Side-chain swaps in an antibody Fv against a bacterial sugar dehydrogenase

The starting design is an antibody Fv that sits across several strands and neighbouring loops of its target, a bacterial UDP-2-acetamido-2,6-dideoxy-beta-L-talose 4-dehydrogenase. All structures and binding effects here are computed predictions, and none is an experimental result.

Target sequence, possibly one domain of the enzyme: MYSTYLSYLPSTDFSYPLLMNVDDRGSFTEFIKTPDRGQVSVNISKPGITKGNHWHHTKNEKFLVVSGKGVIRFRHVNDDEIIEYYVSGDKLEVVDIPVGYTHNIENLGDTDMVTIMWVNEMFDPNQPDTYFLEV

Starting design: VH: QVQLKESGPGLVAPSQSLSITCTVSGFSLSDHHVNWVRQPPEKGLEWLGMIYADGITRYNSALKSRLSITKDNSKSQVFLKMNSLQTDDTARYYCAMGGGIPAFAYWGQGTLVTVSA VL: NIMMTQSPSSLAVSAGEKVTMSCKSSQSLNTNQPWAILLAWYQQKPGQSPKLLIYWASDRASGVPDRFTGSGSGTDFTLTINSVQTEDLAVYYCHQFRYLSTFGGGTKLEIK

The two are predicted to dock like this:
């Protein structure tokens, strides 16, 4: 019924702003949140910025860099091997992040890097599943 | 304008510890990585290690047991400590960083450290 | 550790000549992306700090003259100076930056 509801809106109501979490390193903005099909967010990293260094027990993620250049790094929490995927907006590539891998993402360019991030579960502040661990 | 400047002891006796400070300006240490590189007289460049913006460190595997890199973001300072100095640790010590690219676009002038009895 | 081997160790040329120098790595510096080749070149003039010339194997750093050209992929890399100037007297170093950086031994360029 949501799609039908949208068709009845006045033309002035076709948009709504998002709550951007902005700081000196860029921003992180939740876009779509669902109870059973995950959450999509937009991450903006300024040049040289690294974000992440965490892992999950049950959450898996997808990262899609849509603008800029960067690297996504992984290590299984039980392992010493570092895996790297170089990414850019010029050649769209989804990088899957399995459960049990600590990971980060670094902007390797001189412009802002824009990353679409999906996670299979919404954040639950009463039962968080995000653990800091350096890659 | 990005600037890095090394400050060290000049002369150090063998078996003692080296401490060098890299003071930075024009950027925040919470946003950028800093690398340490040394150059013995008349010889090539040797990477010693780095500290990431988030504080994670990586070290040259041959020197790892003797090296420690730390920083104080509020003072814009990065610290290199090297233990158990020998005469072949005599070198010019540099700090360097990329400023948004992965190679070392910015270098300090380096500080000469001489290890001599 | 990735070993970096430069050749020749030194060379001398006349101003205006074309110079090539080689850098070889013990492992491929390619990644999953063709633009992301983990190799840089530096120039160090006598008494000075190193200066970045090339990164991503072929991208010139800001302010670097177009006579400097980086090329190569995999394990074999070349720095070319297509018309050497007298101010190009320096030692040139290659550098791999995968995560535990290493430098080559350097190539000393002299001008006759």
């Amino acid at each position: 019924m949501y799609s039908t509801y949208l068709s009845y809106l006045p033309s002035t109501d076709f948009s709504y702003p998002l709550l951007m979490n902005v700081d000196d390193r860029g921003s992180f903005t939740e876009f779509i949140k669902t109870p059973d099909r995950g959450q999509v967010s937009v991450n903006i990293s300024k040049p040289g910025i690294t974000k992440g260094n965490h892992w999950h027990h049950t959450k898996n993620e997808k990262f899609l860099v849509v603008s800029g250049k960067g690297v996504i790094r992984f290590r299984h929490v039980n392992d010493d091997e570092i895996i790297e995927y170089y990414v850019s907006g010029d050649k769209l590539e989804v990088v899957d992040i399995p459960v049990g891998y600590t990971h980060n993402i670094e902007n390797l360019g001189d412009t802002d890097m824009v990353t679409i991030m999906w996670v299979n579960e919404m954040f639950d502040p009463n039962q968080p599943d995000t653990y800091f661990l350096e890659v | 304008q990005v600037q890095l400047k090394e400050s060290g002891p000049g002369l150090v006796a063998p078996s003692q510890s080296l401490s060098i400070t890299c003071t930075v300006s024009g950027f925040s240490l919470s946003d950028h990585h800093v690398n340490w590189v040394r150059q013995p007289p008349e010889k090539g460049l040797e990477w010693l290690g780095m500290i990431y913006a988030d504080g994670i460190t990586r070290y040259n595997s041959a020197l790892k047991s003797r090296l420690s890199i730390t920083k104080d973001n509020s003072k814009s300072q990065v610290f290199l400590k090297m233990n158990s100095l020998q005469t072949d640790d005599t070198a010019r010590y540099y700090c360097a960083m990329g400023g948004g690219i992965p190679a070392f676009a910015y270098w300090g002038q380096g500080t000469l450290v001489t290890v001599s009895a | 550790n990735i070993m970096m081997t430069q050749s020749p160790s030194s060379l001398a040329v006349s101003a205006g000549e074309k110079v090539t120098m080689s850098c070889k790595s013990s492992q491929s510096l390619n990644t999953n992306q063709p633009w992301a080749i983990l190799l840089a070149w530096y120039q160090q003039k006598p008494g000075q700090s190193p200066k970045l010339l090339i990164y991503w194997a072929s991208d010139r750093a800001s302010g670097v003259p177009d006579r400097f050209t980086g090329s190569g992929s995999g394990t074999d890399f070349t720095l070319t100076i297509n018309s050497v100037q007298t101010e190009d007297l320096a030692v040139y170093y290659c550098h791999q930056f995968r995560y535990l950086s290493t430098f080559g031994g350097g190539t000393k360029l002299e001008i006759k």

Heavy-chain residues carry the prefix H:, light-chain residues L:, and target residues no prefix. Numbering runs sequentially along each chain and follows no antibody scheme.

The light chain gathers around Y86, on a target strand. L:T31, L:N32, L:Q33, L:W35, L:A36 and L:L38 of CDR-L1 all lie against it, as does L:W56 of CDR-L2, and L:N32 and L:Q33 hydrogen-bond to its backbone. In CDR-L3, L:R98 forms a salt bridge with E84 and L:Y99 meets I82. On the heavy side, H:D31 rests on I49 and H:H33 hydrogen-bonds to E106, while CDR-H2 reaches N53, E134 and V135. Each variant is compared with the parent sequence, meaning the best design so far.

The swap H:H33K, in CDR-H1, is predicted to be neutral. Histidine lies against E106 and hydrogen-bonds to it, and lysine replaces this with a salt bridge. Charged groups pay a price for shedding water, so the new pair may be worth no more than the contact it displaces. The parent sequence is unchanged.

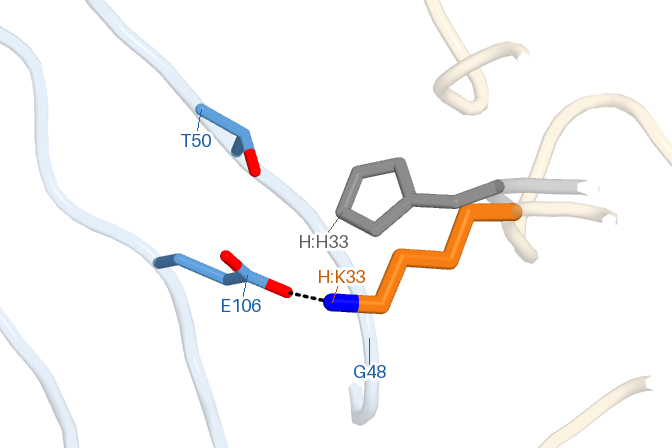
H:H33K beside G48, T50 and E106, with the old side chain in gray, the new one in orange and target residues in blue. Here and below, any dashes link polar atoms that lie close in one sampled model; the text counts only contacts that most of the models share.

In CDR-L1, L:L38P is predicted to impair binding. The leucine belongs to the cluster around Y86, and the proline variant cannot be placed reliably on the target. Proline has a shorter reach and restricts the backbone, either of which could matter in this sequence. Leucine stays.

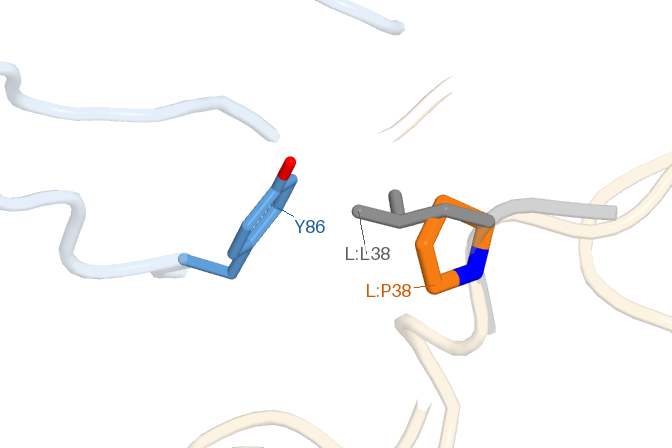
L:L38P next to target Y86.

A variant combining H:D54N, L:N32F and L:W56Y ranks lower and is dropped. In the parent sequence, H:D54 hydrogen-bonds to N53, L:N32 lies along Y85 and Y86 and bonds to the Y86 backbone, and L:W56 spans Y86 and L108. The variant has no dependable modelled arrangement. A phenylalanine side chain cannot make the asparagine's hydrogen bond, a plausible cost, but the swaps cannot be judged separately.

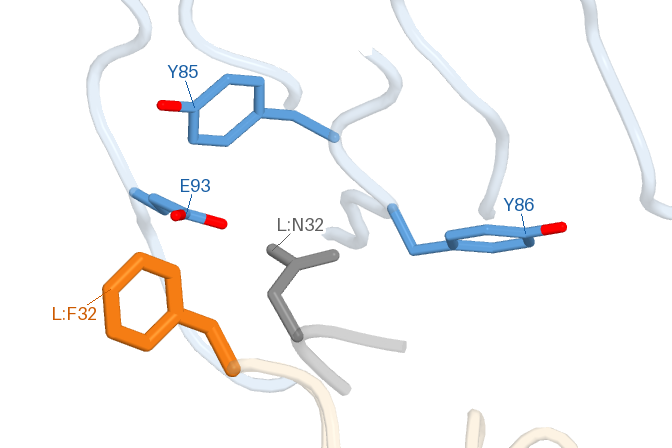
L:N32F with target Y85, Y86 and E93.

Pairing H:D31W with L:Q33D gives a poorer predicted binder, and neither swap is kept. The aspartate rests on I49 and the glutamine bonds to the backbone of Y86, but where their replacements sit is uncertain. Tryptophan may be too bulky, or aspartate may suit the strand poorly because, unlike an amide, its charged side chain cannot donate a hydrogen bond.

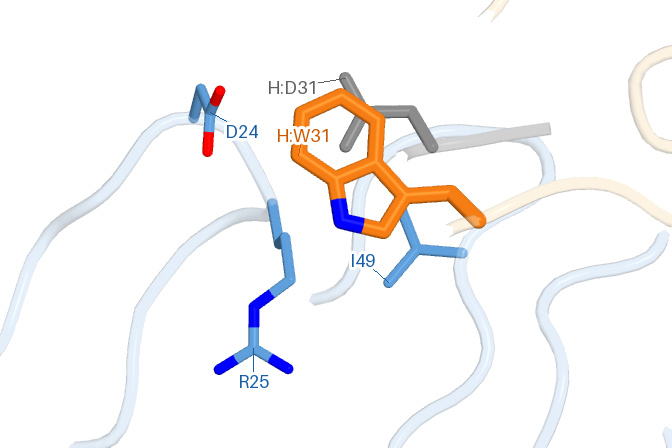
H:D31W with target D24, R25 and I49.

Together, H:D31N and H:G99L are predicted to improve binding. H:N31 keeps the contact with I49 and adds a hydrogen bond to D24. A neutral amide is a more natural neighbour for that carboxylate than another acid. In CDR-H3, H:G99 has no steady target contact, whereas leucine just brushes P47 and G109. Either swap could supply the gain, and both enter the parent sequence.

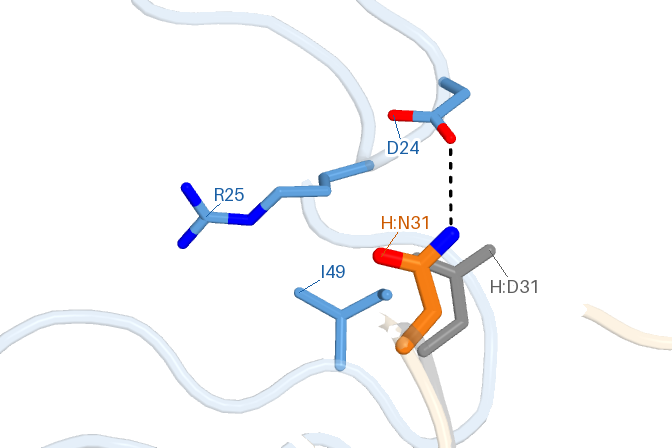
H:D31N with target D24, R25 and I49.

On this new background, H:H33K ranks about level with the parent sequence. The hydrogen bond to E106 again becomes a salt bridge. Elsewhere, H:N31 gains a bond to the D24 backbone and H:R58 a salt bridge with E134. However, the lysine also comes near the positive R73, and repulsion may offset these additions. Histidine is retained.

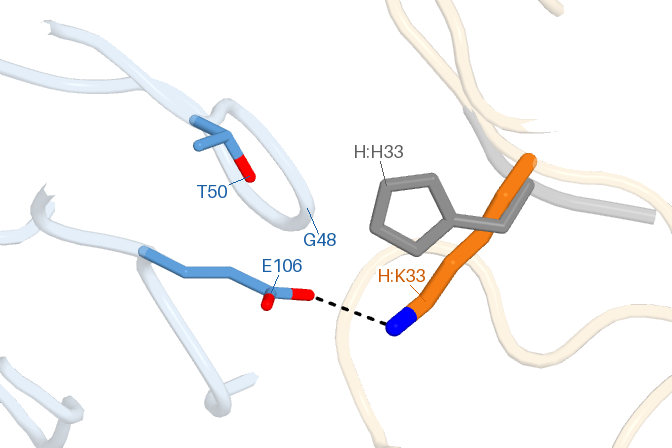
H:H33K among target G48, T50 and E106.

The combination of H:H33N, H:I56H and H:G100S is predicted to be strongly deleterious and is discarded. It alters the hydrogen-bond partner of E106, the CDR-H2 residue lying against E134, and a CDR-H3 glycine that skims P47, G48, N107, L108 and G109. No trustworthy complex emerges. A glycine so near the surface may have little room for a side chain, although the other swaps could equally be responsible.

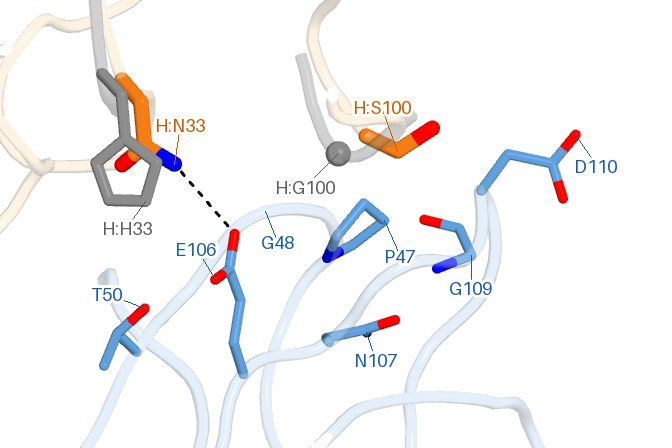
H:G100S and H:H33N with target P47, G48, T50, E106, N107, G109 and D110.

For H:I56R with H:P102V, the predicted effect is negative. Where isoleucine simply leans on E134, arginine lies against E134 and V135, forms a salt bridge with the former and bonds to the backbone of the latter. In CDR-H3, valine settles against L108, which proline only grazes. These richer contacts do not explain the loss, and the parent sequence stands.

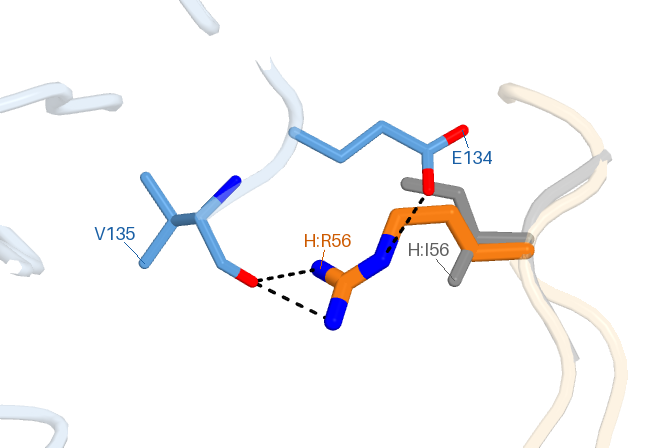
H:I56R beside target E134 and V135.

The variant carrying H:G100P and L:L38M ranks far lower and is set aside. The glycine lies close to the target around G48 and G109, and the leucine touches Y86, but the variant's placement is too uncertain to give new contacts. Proline may deny CDR-H3 a backbone shape that glycine allows, though a cost from methionine cannot be excluded.

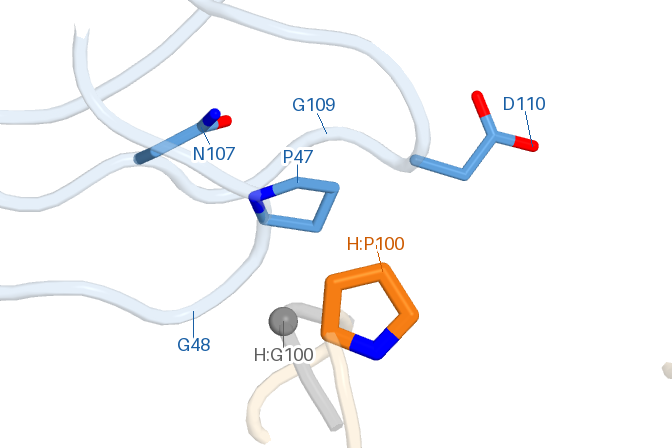
H:G100P with target P47, G48, N107, G109 and D110.

H:I56H together with L:A36F is predicted to impair binding severely. The original residues contact E134 and Y86 respectively, and the model finds no convincing fit for the variant. A phenyl ring in place of a methyl group could crowd the cluster around Y86. Histidine at H:56 also appears in an earlier large loss, so it is a suspect too. Neither swap is kept.

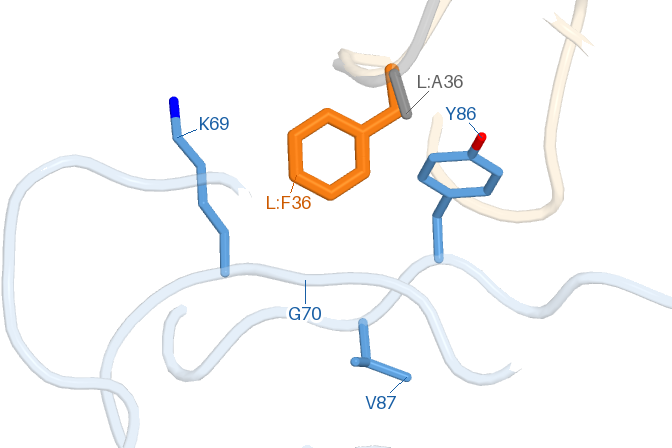
L:A36F with target K69, G70, Y86 and V87.

Combining H:A53S, L:I37T and L:L38P leaves predicted binding about the same, and the parent sequence is retained. Positions H:53 and L:37 make no steady target contact before or after. Proline gives up the leucine's contact with Y86, and L:Q33 loses its bond to the Y86 backbone. Since L:L38P alone ranks lower in the starting design, its cost seems to depend on the surrounding sequence. The contacts do not show what compensates here.

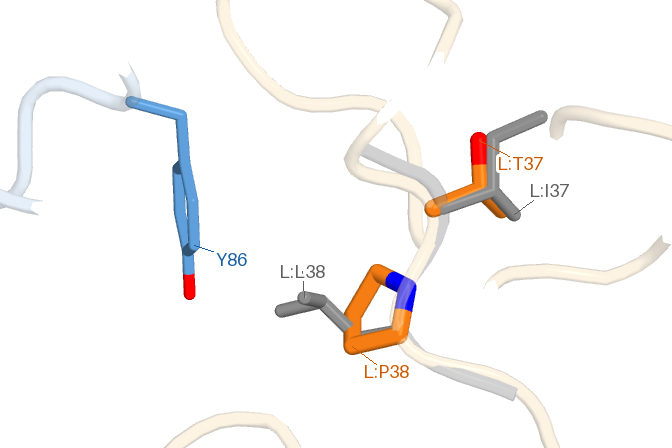
L:L38P and L:I37T with target Y86.

The single swap L:Q33N is predicted to be beneficial and joins the parent sequence. Asparagine still lies against Y86 and bonds to its backbone, but drops a hydrogen bond that glutamine makes to E93 in the parent. The gain belongs to this swap despite the lost contact. Perhaps the shorter amide holds the strand while giving up less flexibility, and keeps the donor group that aspartate lacks.

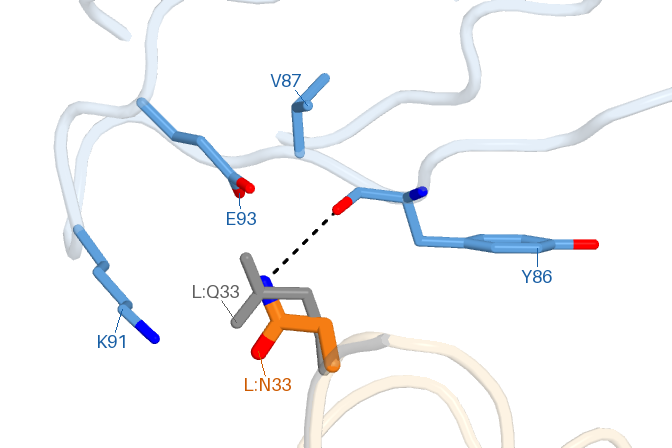
L:Q33N with target Y86, V87, K91 and E93.

Changing CDR-H2 with H:Y52L, H:D54V and H:I56G yields a better predicted binder. In the parent sequence, H:D54 only grazes N53 and E134, whereas valine nestles against F132 and E134. Leucine at H:52 lightly touches E134 where tyrosine has no steady contact, and glycine at H:56 gives up most of the isoleucine's contact with it. H:R58 also gains a salt bridge with E134. Removing an acid near this glutamate and making room for the arginine may both help, but no swap is isolated. All three are carried forward.

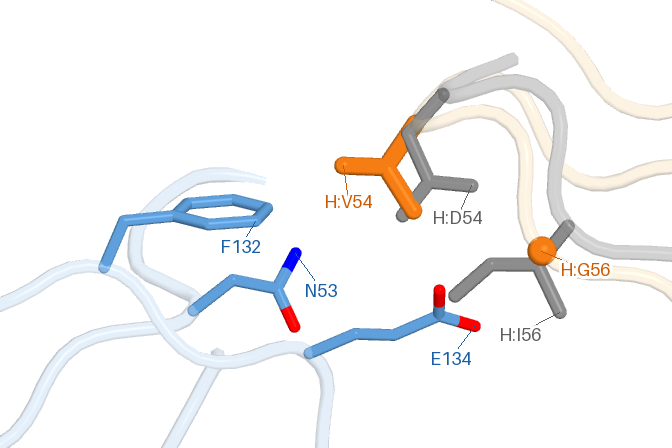
H:D54V and H:I56G with target N53, F132 and E134.

In CDR-H1, H:H32Y ranks lower. Both rings lie against G48, and tyrosine adds a hydrogen bond to the backbone of P47. The contacts alone do not account for the loss, though the larger ring may fit less comfortably there. Histidine stays.

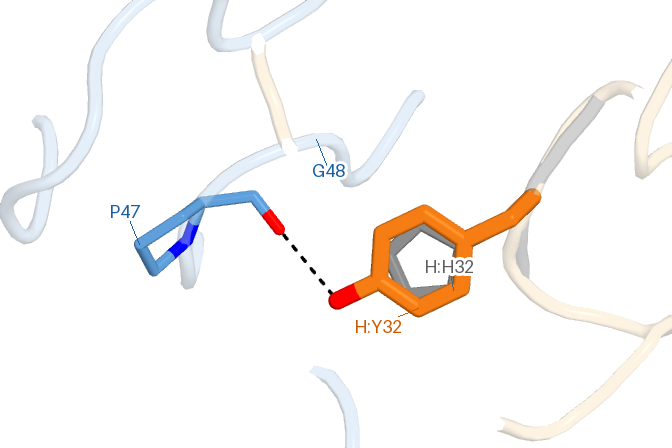
H:H32Y beside target P47 and G48.

When H:H32Y is joined by H:V54E, the predicted effect is negative and neither is adopted. Tyrosine again touches G48 and bonds to the P47 backbone. Glutamate trades the valine's contacts with F132 and E134 for a hydrogen bond to N53, bringing its negative charge close to E134, and the H:R58 salt bridge disappears. Repulsion is a reasonable inference, but H:H32Y ranks lower by itself, so the glutamate's share is unknown.

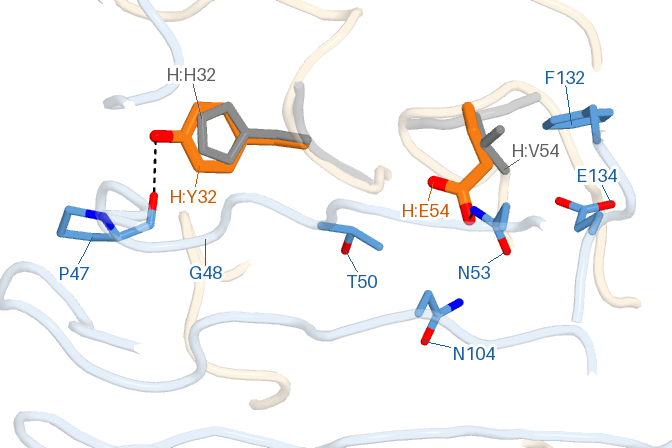
H:V54E and H:H32Y with target P47, G48, T50, N53, N104, F132 and E134.

The best design overall carries H:D31N, H:Y52L, H:D54V, H:I56G, H:G99L and L:Q33N. It ranks far higher than the starting design, and its interface is predicted with moderate confidence.

Final design: VH: QVQLKESGPGLVAPSQSLSITCTVSGFSLSNHHVNWVRQPPEKGLEWLGMILAVGGTRYNSALKSRLSITKDNSKSQVFLKMNSLQTDDTARYYCAMGLGIPAFAYWGQGTLVTVSA VL: NIMMTQSPSSLAVSAGEKVTMSCKSSQSLNTNNPWAILLAWYQQKPGQSPKLLIYWASDRASGVPDRFTGSGSGTDFTLTINSVQTEDLAVYYCHQFRYLSTFGGGTKLEIK

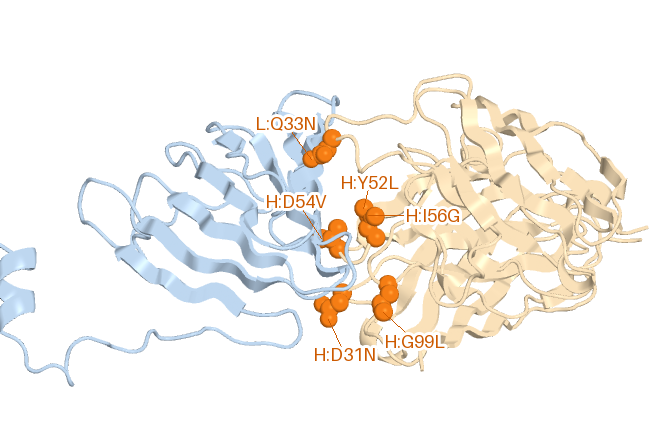
The final complex, with the target in pale blue, the binder in pale orange and side chains that differ from the start as orange spheres.

Against this target, the predictions favor a light chain that surrounds Y86. That means short amides at L:32 and L:33 to bond to its backbone, small residues at L:31 and L:36, and the larger hydrophobic groups of L:W35, L:L38 and L:W56. Asparagine at L:33 has the clearest support, being the only gain traced to a single swap.

On the heavy chain, they favor a neutral amide at H:31 beside D24 and I49, histidine at H:32 against G48, and a partner for E106 at H:33, where histidine and lysine do about equally well. Near F132 and E134, the preferred combination is nonpolar H:L52 and H:V54, a minimal H:G56, and H:R58 supplying the positive charge. CDR-H3 ranks best with leucine at H:99, glycine at H:100 and proline at H:102 against L108.

The predictions argue against tyrosine at H:32 and, depending on background, proline at L:38. More tentatively, since the evidence comes from combined swaps, they discourage acids at H:54 or L:33, large aromatics at H:31, L:32 or L:36, histidine or arginine at H:56, and replacing H:G100. On this surface, an added hydrogen bond or salt bridge does not by itself make a better predicted binder.